Scientist: How does an antibody hold a mostly helical site where hydrophobic side chains lie among lysines and polar amides? The target is a transcriptional repressor from a Marinimicrobia bacterium, and the binder is an Fv.

Target sequence: MRYSHQREAIKKIVQNTNCHPTADWIYNQTKKIIPNISLGTIYRNLKRLEEEGEMNTIYDGNIARYDWNTESHDHLKCKECGDLVDVHLVQEEFTSKVKRKFKFDVDNVEMTVIGTCSKHA

Starting Fv: VH: QVQLVQSGAEVKKPGASVKVSCKAFGYTFTDYFIHWVRQAPGQGLEWVGWIWIDLGFINYAQKFQGRVTMTRDTSISTAYMELSRLRSDDTAVYYCARAPVKNMNNALLDYWGQGTMVTVSS VL: DIQMTQSPSSVSASVGDRVTIACRASQSISNELNWYQQRPGKAPQLLIYAASTLHSGVPSRFSGSGSGTDFTLTINSLQPEDFATYYCQQNYGVPTTFGGGTKLEIK

Structure prediction before any mutation:
Amino acid sequence: MRYSHQREAIKKIVQNTNCHPTADWIYNQTKKIIPNISLGTIYRNLKRLEEEGEMNTIYDGNIARYDWNTESHDHLKCKECGDLVDVHLVQEEFTSKVKRKFKFDVDNVEMTVIGTCSKHA
Amino acid sequence: QVQLVQSGAEVKKPGASVKVSCKAFGYTFTDYFIHWVRQAPGQGLEWVGWIWIDLGFINYAQKFQGRVTMTRDTSISTAYMELSRLRSDDTAVYYCARAPVKNMNNALLDYWGQGTMVTVSS
Amino acid sequence: DIQMTQSPSSVSASVGDRVTIACRASQSISNELNWYQQRPGKAPQLLIYAASTLHSGVPSRFSGSGSGTDFTLTINSLQPEDFATYYCQQNYGVPTTFGGGTKLEIK
């Protein structure tokens, strides 16, 4: 894929946030840098970043959120603000227990722990 | 210690150009925007523009479009503002200030340079 | 452009007083408002960001409040070093814009 200055800006905006942003948030922040950018251009660039393996899409209900961390991991979700925080909670003992008790071969585990973050506690 | 150190005062005639430098210390220069803000004697703050140090995106206030150029040299952690076709109402202190890319706080001006007085007189 | 209107343009007060400075945006800016202090002959310094969050090292006598269009900076128990000019700034819209300033003078 050819270098795109706009796509690099979008990528850096997502990489430099503490949350897993929606496309609307990314659009609003990118307009601060590239005022004439369209929401369609945002979606096309996010799709290309995902196709290149540089970004994952996480579905929070019907709303897509974007995760620049493509390593397998778990999330904490604040029920008040919807923030997703990357964590590593799943251990080998968990997957071994699932295989043993349910005769199920585990390929992957994605855990989301829902609660209240420190800002809303 | 985070510090922005600007070049010294300048006296210019109308029609000339001025180039002010802003050298950054004590932080990762490419993680920030550099803004330029000026203040005429006895007046308030007037935003001139910003440069995203890493990617080189720029944004200028409409008033300065066509007369201002913002650049940087990341090898020496220095930002520059050049203002051309100077006139007497460009007389002001010119500040550089940084804003973080993190969380797109791109105009949160958390550290400022000491200012550079530019005097335009015939 | 989003216009930022500060009031009053100047205020006289004594050491120990409580002072409130207002900033009004021409449209909703959510909480994307910052406050700066500028002492005479000095560069501005960040005081408050995100309407109410104190910048590191800022004394607790400063506080910010507000959301949407109406914002307030409050200084409890004024100290001699607080006599300065105060500016609000929004970064909700493009471009970022400053208020006209409020000069706090000794009575």
């Amino acid at each position: 894929m050819r270098y795109s200055h706009q796509r690099e800006a979008i990528k850096k905006i997502v990489q430099n946030t503490n949350c897993h942003p929606t496309a609307d948030w990314i659009y609003n922040q990118t307009k601060k840098i590239i005022p004439n950018i369209s929401l369609g251009t945002i979606y096309r660039n996010l799709k290309r970043l995902e196709e290149e393996g540089e970004m994952n899409t996480i579905y929070d209900g019907n709303i897509a959120r974007y995760d620049w961390n493509t390593e397998s991991h778990d999330h904490l979700k604040c029920k008040e603000c919807g923030d997703l925080v990357d964590v590593h909670l799943v251990q080998e003992e968990f997957t071994s227990k699932v295989k043993r008790k349910f005769k199920f071969d585990v390929d992957n585990v994605e855990m989301t722990v829902i609660g209240t973050c420190s800002k809303h506690a | 210690q985070v510090q922005l150190v600007q070049s010294g005062a300048e006296v210019k005639k109308p029609g000339a150009s001025v180039k002010v430098s802003c050298k950054a210390f004590g932080y990762t220069f490419t993680d920030y925007f550099i803004h330029w803000v000026r203040q005429a004697p006895g007046q308030g703050l007037e935003w001139v523009g910003w440069i995203w140090i890493d990617l080189g995106f720029i944004n200028y206030a409409q008033k300065f479009q066509g007369r201002v150029t913002m650049t940087r040299d990341t090898s020496i952690s220095t930002a520059y503002m050049e203002l051309s076709r100077l006139r007497s109402d460009d007389t002001a202190v010119y500040y550089c200030a940084r804003a973080p890319v993190k969380n797109m706080n791109n105009a949160l001006l958390d550290y400022w340079g000491q200012g550079t007085m530019v005097t335009v007189s015939s | 452009d989003i216009q930022m209107t500060q009031s009053p343009s100047s205020v006289s007060a004594s050491v120990g007083d409580r002072v409130t400075i207002a900033c009004r945006a021409s449209q909703s800016i959510s909480n994307e408002l910052n406050w700066y202090q500028q002492r005479p002959g000095k560069a501005p310094q960040l005081l408050i960001y995100a309407a109410s969050t104190l910048h590191s090292g800022v004394p607790s006598r400063f506080s910010g409040s507000g959301s949407g269009t109406d914002f307030t900076l409050t200084i409890n128990s004024l100290q001699p070093e607080d006599f300065a000019t105060y500016y609000c700034q929004q970064n909700y819209g493009v471009p970022t814009t400053f208020g006209g300033g409020t000069k706090l003078e000794i009575k």

Colleague: Every structure and binding effect here is computed rather than measured. H: and L: mark the binder's heavy and light chains, numbered sequentially rather than by an antibody scheme, and unprefixed residues are the target's.

At the start, H:Phe33, H:Trp50, H:Trp52, H:Phe57 and H:Met104 gather around the target's Ile33. H:Asp54 and L:Glu32 form salt bridges with Lys12 and Lys32, respectively, while CDR-H3 hydrogen-bonds to the stretch from Asn16 to Asn18.

Scientist: If the H:D54M variant were made, would it lose grip on the target?

Colleague: Yes, its predicted grip loosens sharply. In CDR-H2, H:Asp54 pairs its negative charge with Lys12. Methionine is neutral, and the variant has no reliable docking arrangement, which suggests that the salt bridge matters.

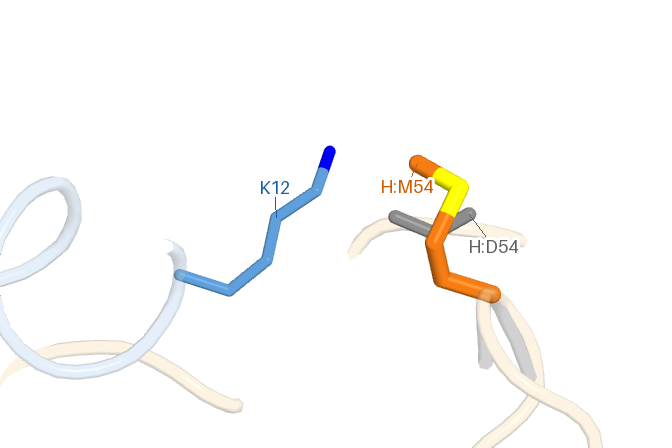
H:D54M is overlaid on the earlier pose near Lys12, with the old side chain gray, the new one orange and the target blue. Here and below, any dashes link polar atoms that lie close in one sampled model; the description keeps to bonds found in a majority of the models.

Scientist: I only have budget for variants that improve binding. Does H:V101L qualify?

Colleague: It qualifies; predicted binding goes up. H:Val101, in CDR-H3, rests against Asn16. Leucine keeps that contact and, being one carbon longer, also reaches Lys12. A lysine has a hydrocarbon stem beneath its charge, so extra nonpolar packing is a plausible reason. This variant becomes the current lead.

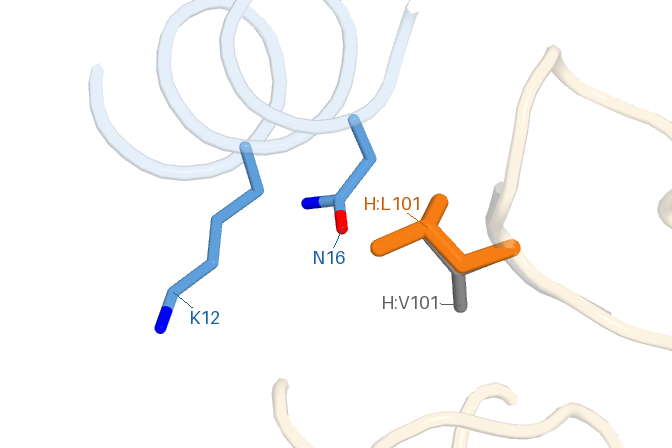
H:V101L is shown with the target's Lys12 and Asn16.

Scientist: Does H:L55F sacrifice binding strength?

Colleague: Yes, a great deal of predicted strength is sacrificed. H:Leu55, in CDR-H2, lies against Glu8, Ala9 and Lys12 on a target helix, and its backbone hydrogen-bonds to His5. With phenylalanine, the binder cannot be placed with confidence. The rigid ring may not fit where leucine does.

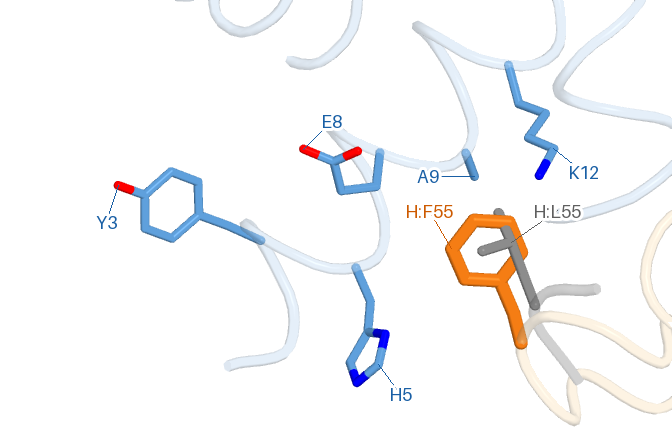
H:L55F is shown with the target's Tyr3, His5, Glu8, Ala9 and Lys12.

Scientist: Would the current lead lose grip with H:F33E?

Colleague: Yes, its modelled grip becomes far looser. H:Phe33, in CDR-H1, presses against Ile33, whereas the glutamate variant gives no trustworthy complex. Replacing a ring with a charge beside isoleucine probably costs both packing and favorable contact with water.

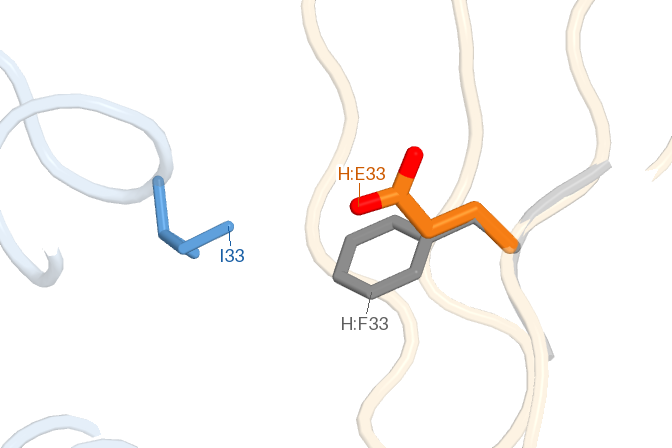
H:F33E is overlaid on the earlier pose beside the target's Ile33.

Scientist: Does H:L55Y earn a place in my budget?

Colleague: It doesn't; computed binding drops steeply. Leucine's fit against Glu8, Ala9 and Lys12 gives way to an uncertain placement. Tyrosine fares like phenylalanine, so the ring they share is a likelier problem than the hydroxyl.

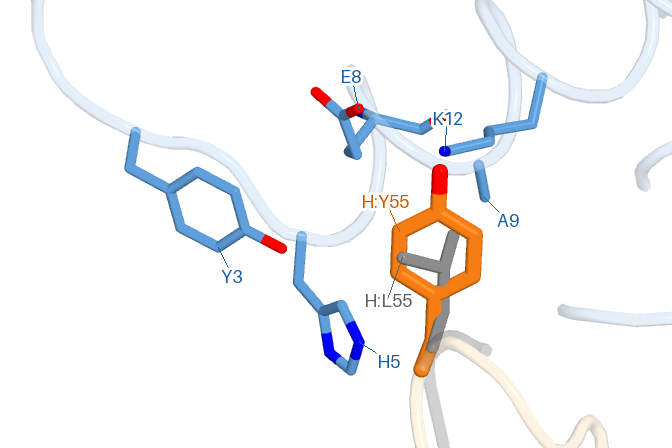
H:L55Y is overlaid on the earlier pose near the target's His5, Glu8, Ala9 and Lys12.

Scientist: Does H:L55I give up binding strength?

Colleague: Yes, predicted strength falls far below the current lead's, and no dependable arrangement replaces leucine's contacts along the helix. Isoleucine matches leucine in size and is similarly hydrophobic, but it branches closer to the backbone. Shape therefore seems to matter here, beyond bulk alone.

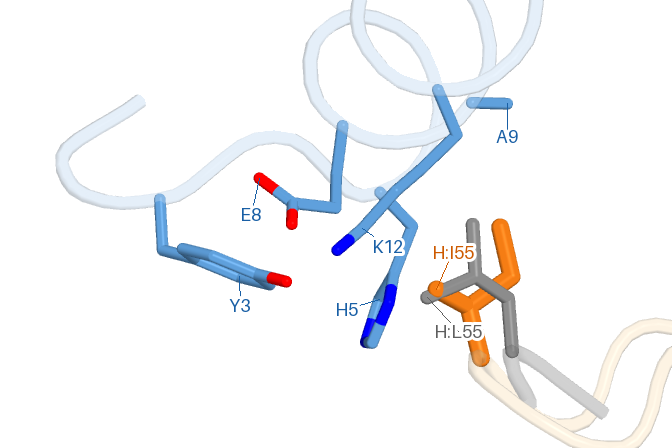
H:L55I is shown with the target's Tyr3, His5, Glu8, Ala9 and Lys12.

Scientist: If the H:W52H variant were made, would its hold weaken?

Colleague: Yes, it is expected to weaken greatly. H:Trp52, in CDR-H2, spans Ala9, Lys12 and Ile33, linking two helical stretches of the target. With histidine, the binding geometry is unresolved. Its smaller, more polar ring probably cannot cover the same surface.

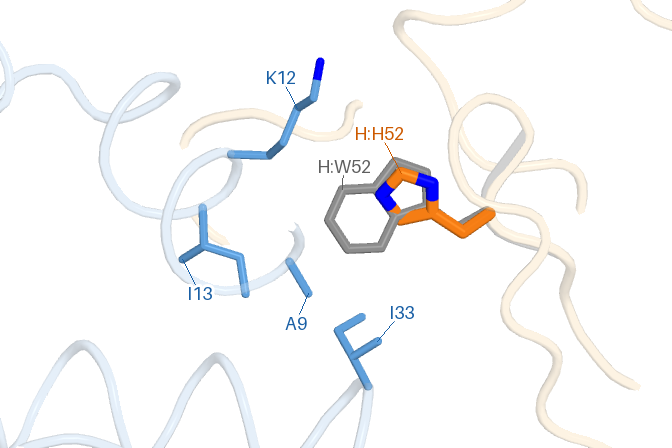
H:W52H is overlaid on the earlier pose with the target's Ala9, Lys12, Ile13 and Ile33.

Scientist: Does H:L101Y qualify as an improvement worth paying for?

Colleague: It doesn't; predicted binding goes far down. H:Leu101 sits against Lys12 and Asn16, but the tyrosine variant finds no convincing position on the target. Taken with valine and leucine, this suggests room for a slightly longer aliphatic chain but not for a large ring.

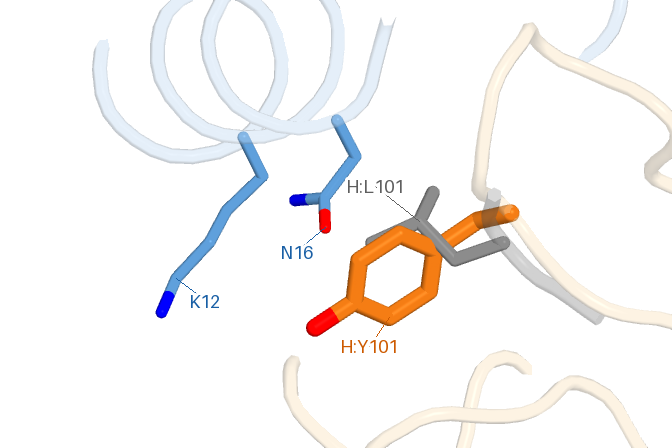
H:L101Y is shown beside the target's Lys12 and Asn16.

Scientist: On the light chain, does L:N91S sacrifice binding strength?

Colleague: No, predicted strength improves. L:Asn91, in CDR-L3, hydrogen-bonds to Lys32 through its backbone, while serine only grazes that lysine. These contacts don't explain the gain. The edit joins H:V101L in the current lead.

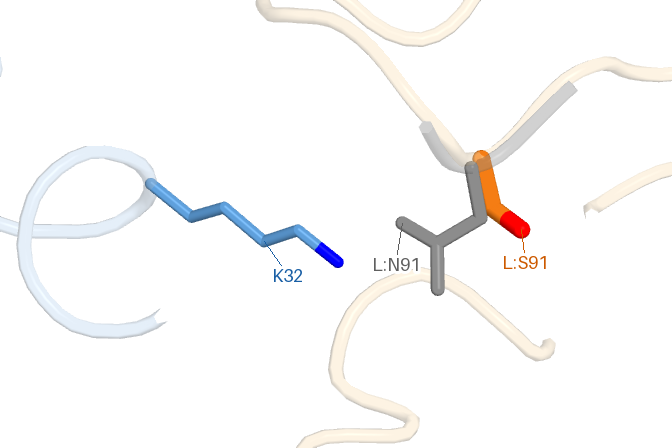
L:N91S is shown beside the target's Lys32.

Scientist: Would adding H:F57W loosen the grip?

Colleague: Yes, the computed grip loosens severely. H:Phe57, in CDR-H2, nestles among His5, Ala9, Ile33 and Ile34. Tryptophan leaves the docking uncertain, perhaps because its double ring is too large for a space with so many neighbors.

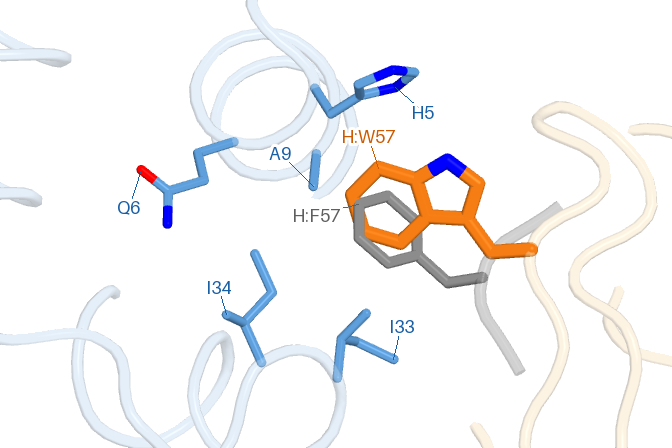
H:F57W is shown with the target's His5, Gln6, Ala9, Ile33 and Ile34.

Scientist: With my budget reserved for better binding, does H:K102Q qualify?

Colleague: It doesn't; predicted binding is about flat. H:Lys102, in CDR-H3, hydrogen-bonds to Asn18. Glutamine instead leans on Asn16 and hydrogen-bonds to its backbone. One polar contact seems to substitute for the other, and the current lead keeps lysine.

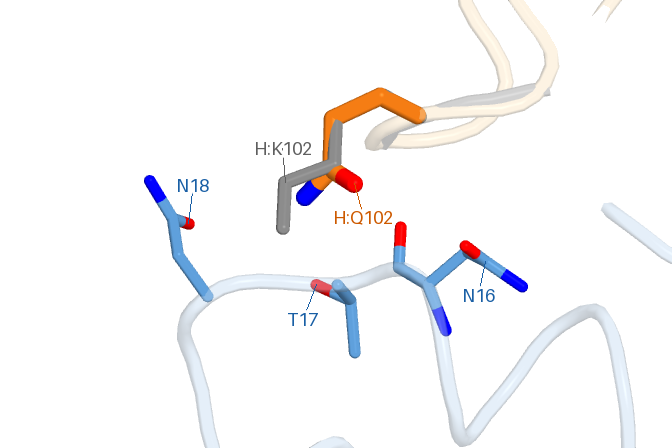
H:K102Q is shown with the target's Asn16, Thr17 and Asn18.

Scientist: Does H:N103S cost binding strength?

Colleague: Yes, the predicted cost is large. H:Asn103, also in CDR-H3, makes a backbone-to-backbone hydrogen bond with Asn16 and further bonds to Thr17 and the backbone of Asn18. Serine keeps only the Asn16 bond, and H:Lys102 loses its bond to Asn18 as well. The short hydroxyl side chain probably lacks the reach of the amide, which can donate and accept through separate atoms.

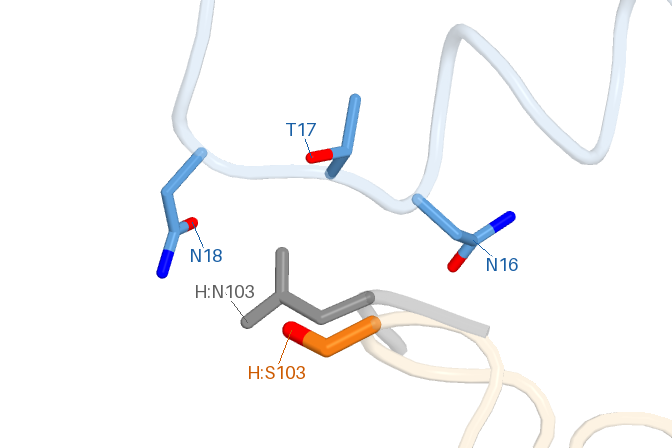
H:N103S is shown with the target's Asn16, Thr17 and Asn18.

Scientist: If the H:M104L variant were made, would it lose grip?

Colleague: Yes, its modelled grip is much looser. In the current lead, H:Met104 extends from CDR-H3 to Ile13, Gln29, Lys32 and Ile33. Leucine retains all but Ile13, and the neighboring H:Asn103 loses its bond to Thr17. Methionine's long, flexible chain seems to reach a spot that branched leucine cannot.

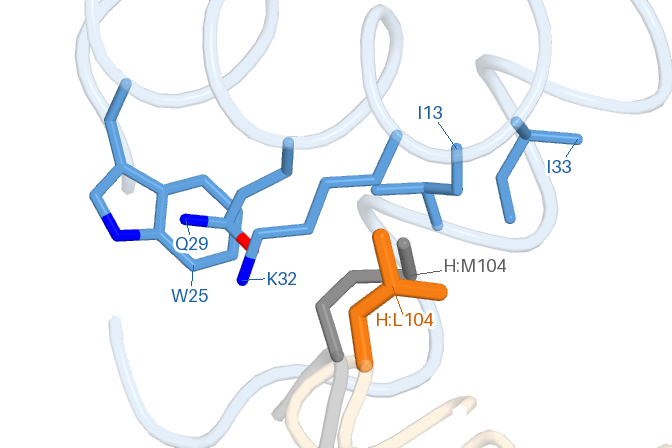
H:M104L is shown with the target's Ile13, Trp25, Gln29, Lys32 and Ile33.

Scientist: Does the H:L55H trial make the cut for my budget?

Colleague: It doesn't; expected binding falls a long way. Where leucine lies along Glu8, Ala9 and Lys12, histidine yields no credible placement. Three different rings and isoleucine all fare badly here, which points to a preference for leucine's particular shape.

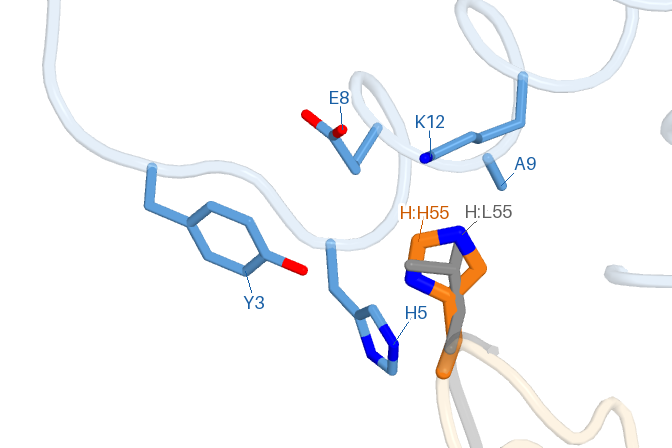
H:L55H is overlaid on the earlier pose near the target's His5, Glu8, Ala9 and Lys12.

Scientist: Does H:N106I sacrifice binding strength?

Colleague: No, computed strength improves. At this CDR-H3 position, asparagine and isoleucine both merely brush Lys32 and Ile33. Elsewhere, H:Leu101 regains a contact with Lys12 that has lapsed in the current lead, while H:Asn103 loses its bond to Thr17. Isoleucine may help by adjusting the loop, but its own contacts don't account for the result. The edit is carried forward.

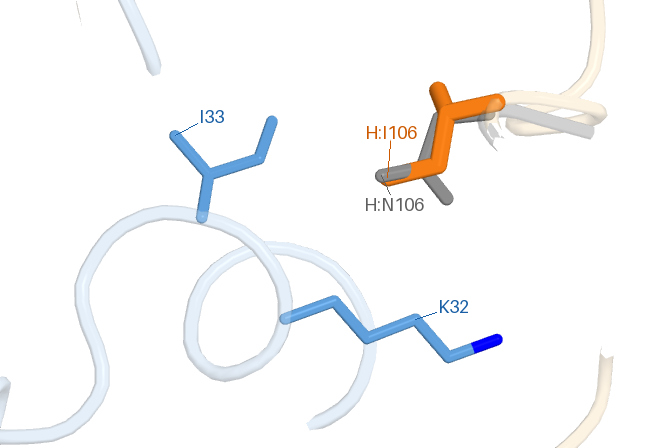
H:N106I is shown with the target's Lys32 and Ile33.

Scientist: Which design ranks best overall?

Colleague: The one carrying H:V101L/H:N106I/L:N91S. Its predicted binding is far better than the starting design's, and its interface is modelled with confidence.

Its sequence is: VH: QVQLVQSGAEVKKPGASVKVSCKAFGYTFTDYFIHWVRQAPGQGLEWVGWIWIDLGFINYAQKFQGRVTMTRDTSISTAYMELSRLRSDDTAVYYCARAPLKNMNIALLDYWGQGTMVTVSS VL: DIQMTQSPSSVSASVGDRVTIACRASQSISNELNWYQQRPGKAPQLLIYAASTLHSGVPSRFSGSGSGTDFTLTINSLQPEDFATYYCQQSYGVPTTFGGGTKLEIK

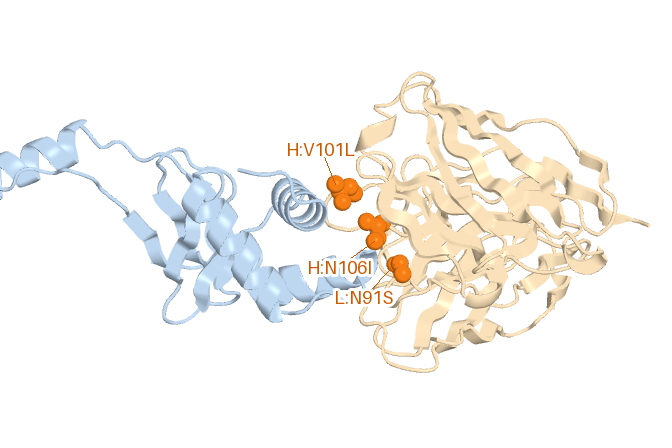
The whole final complex is shown with the target pale blue, the binder pale orange and the side chains changed by H:V101L/H:N106I/L:N91S as orange spheres.

Scientist: So what does this target want from a binder?

Colleague: The predictions favor a closely fitted hydrophobic cover over Ile33 and Ala9. That means aromatic rings at H:Phe33, H:Trp52 and H:Phe57, the branched chain of H:Leu55 along the helix, and a flexible H:Met104 reaching Ile13. Around this core, they favor an acidic H:Asp54 facing Lys12, a medium-sized aliphatic H:Leu101 against Lys12 and Asn16, and the amide of H:Asn103 beside the Asn18 backbone. H:Trp50 on Ile33 and the salt bridge from L:Glu32 to Lys32 also persist, though no trial tests them.

At the margins, the predictions prefer a small L:Ser91 and a hydrophobic H:Ile106, for unclear reasons, and they tolerate glutamine in place of H:Lys102. They argue against putting a charge beside Ile33, removing the acid that meets Lys12, shortening H:Asn103, or placing rings at H:55 or H:101. Even conservative swaps in the core are predicted to cost much binding, so each side chain there seems to need a matching shape as well as suitable chemistry.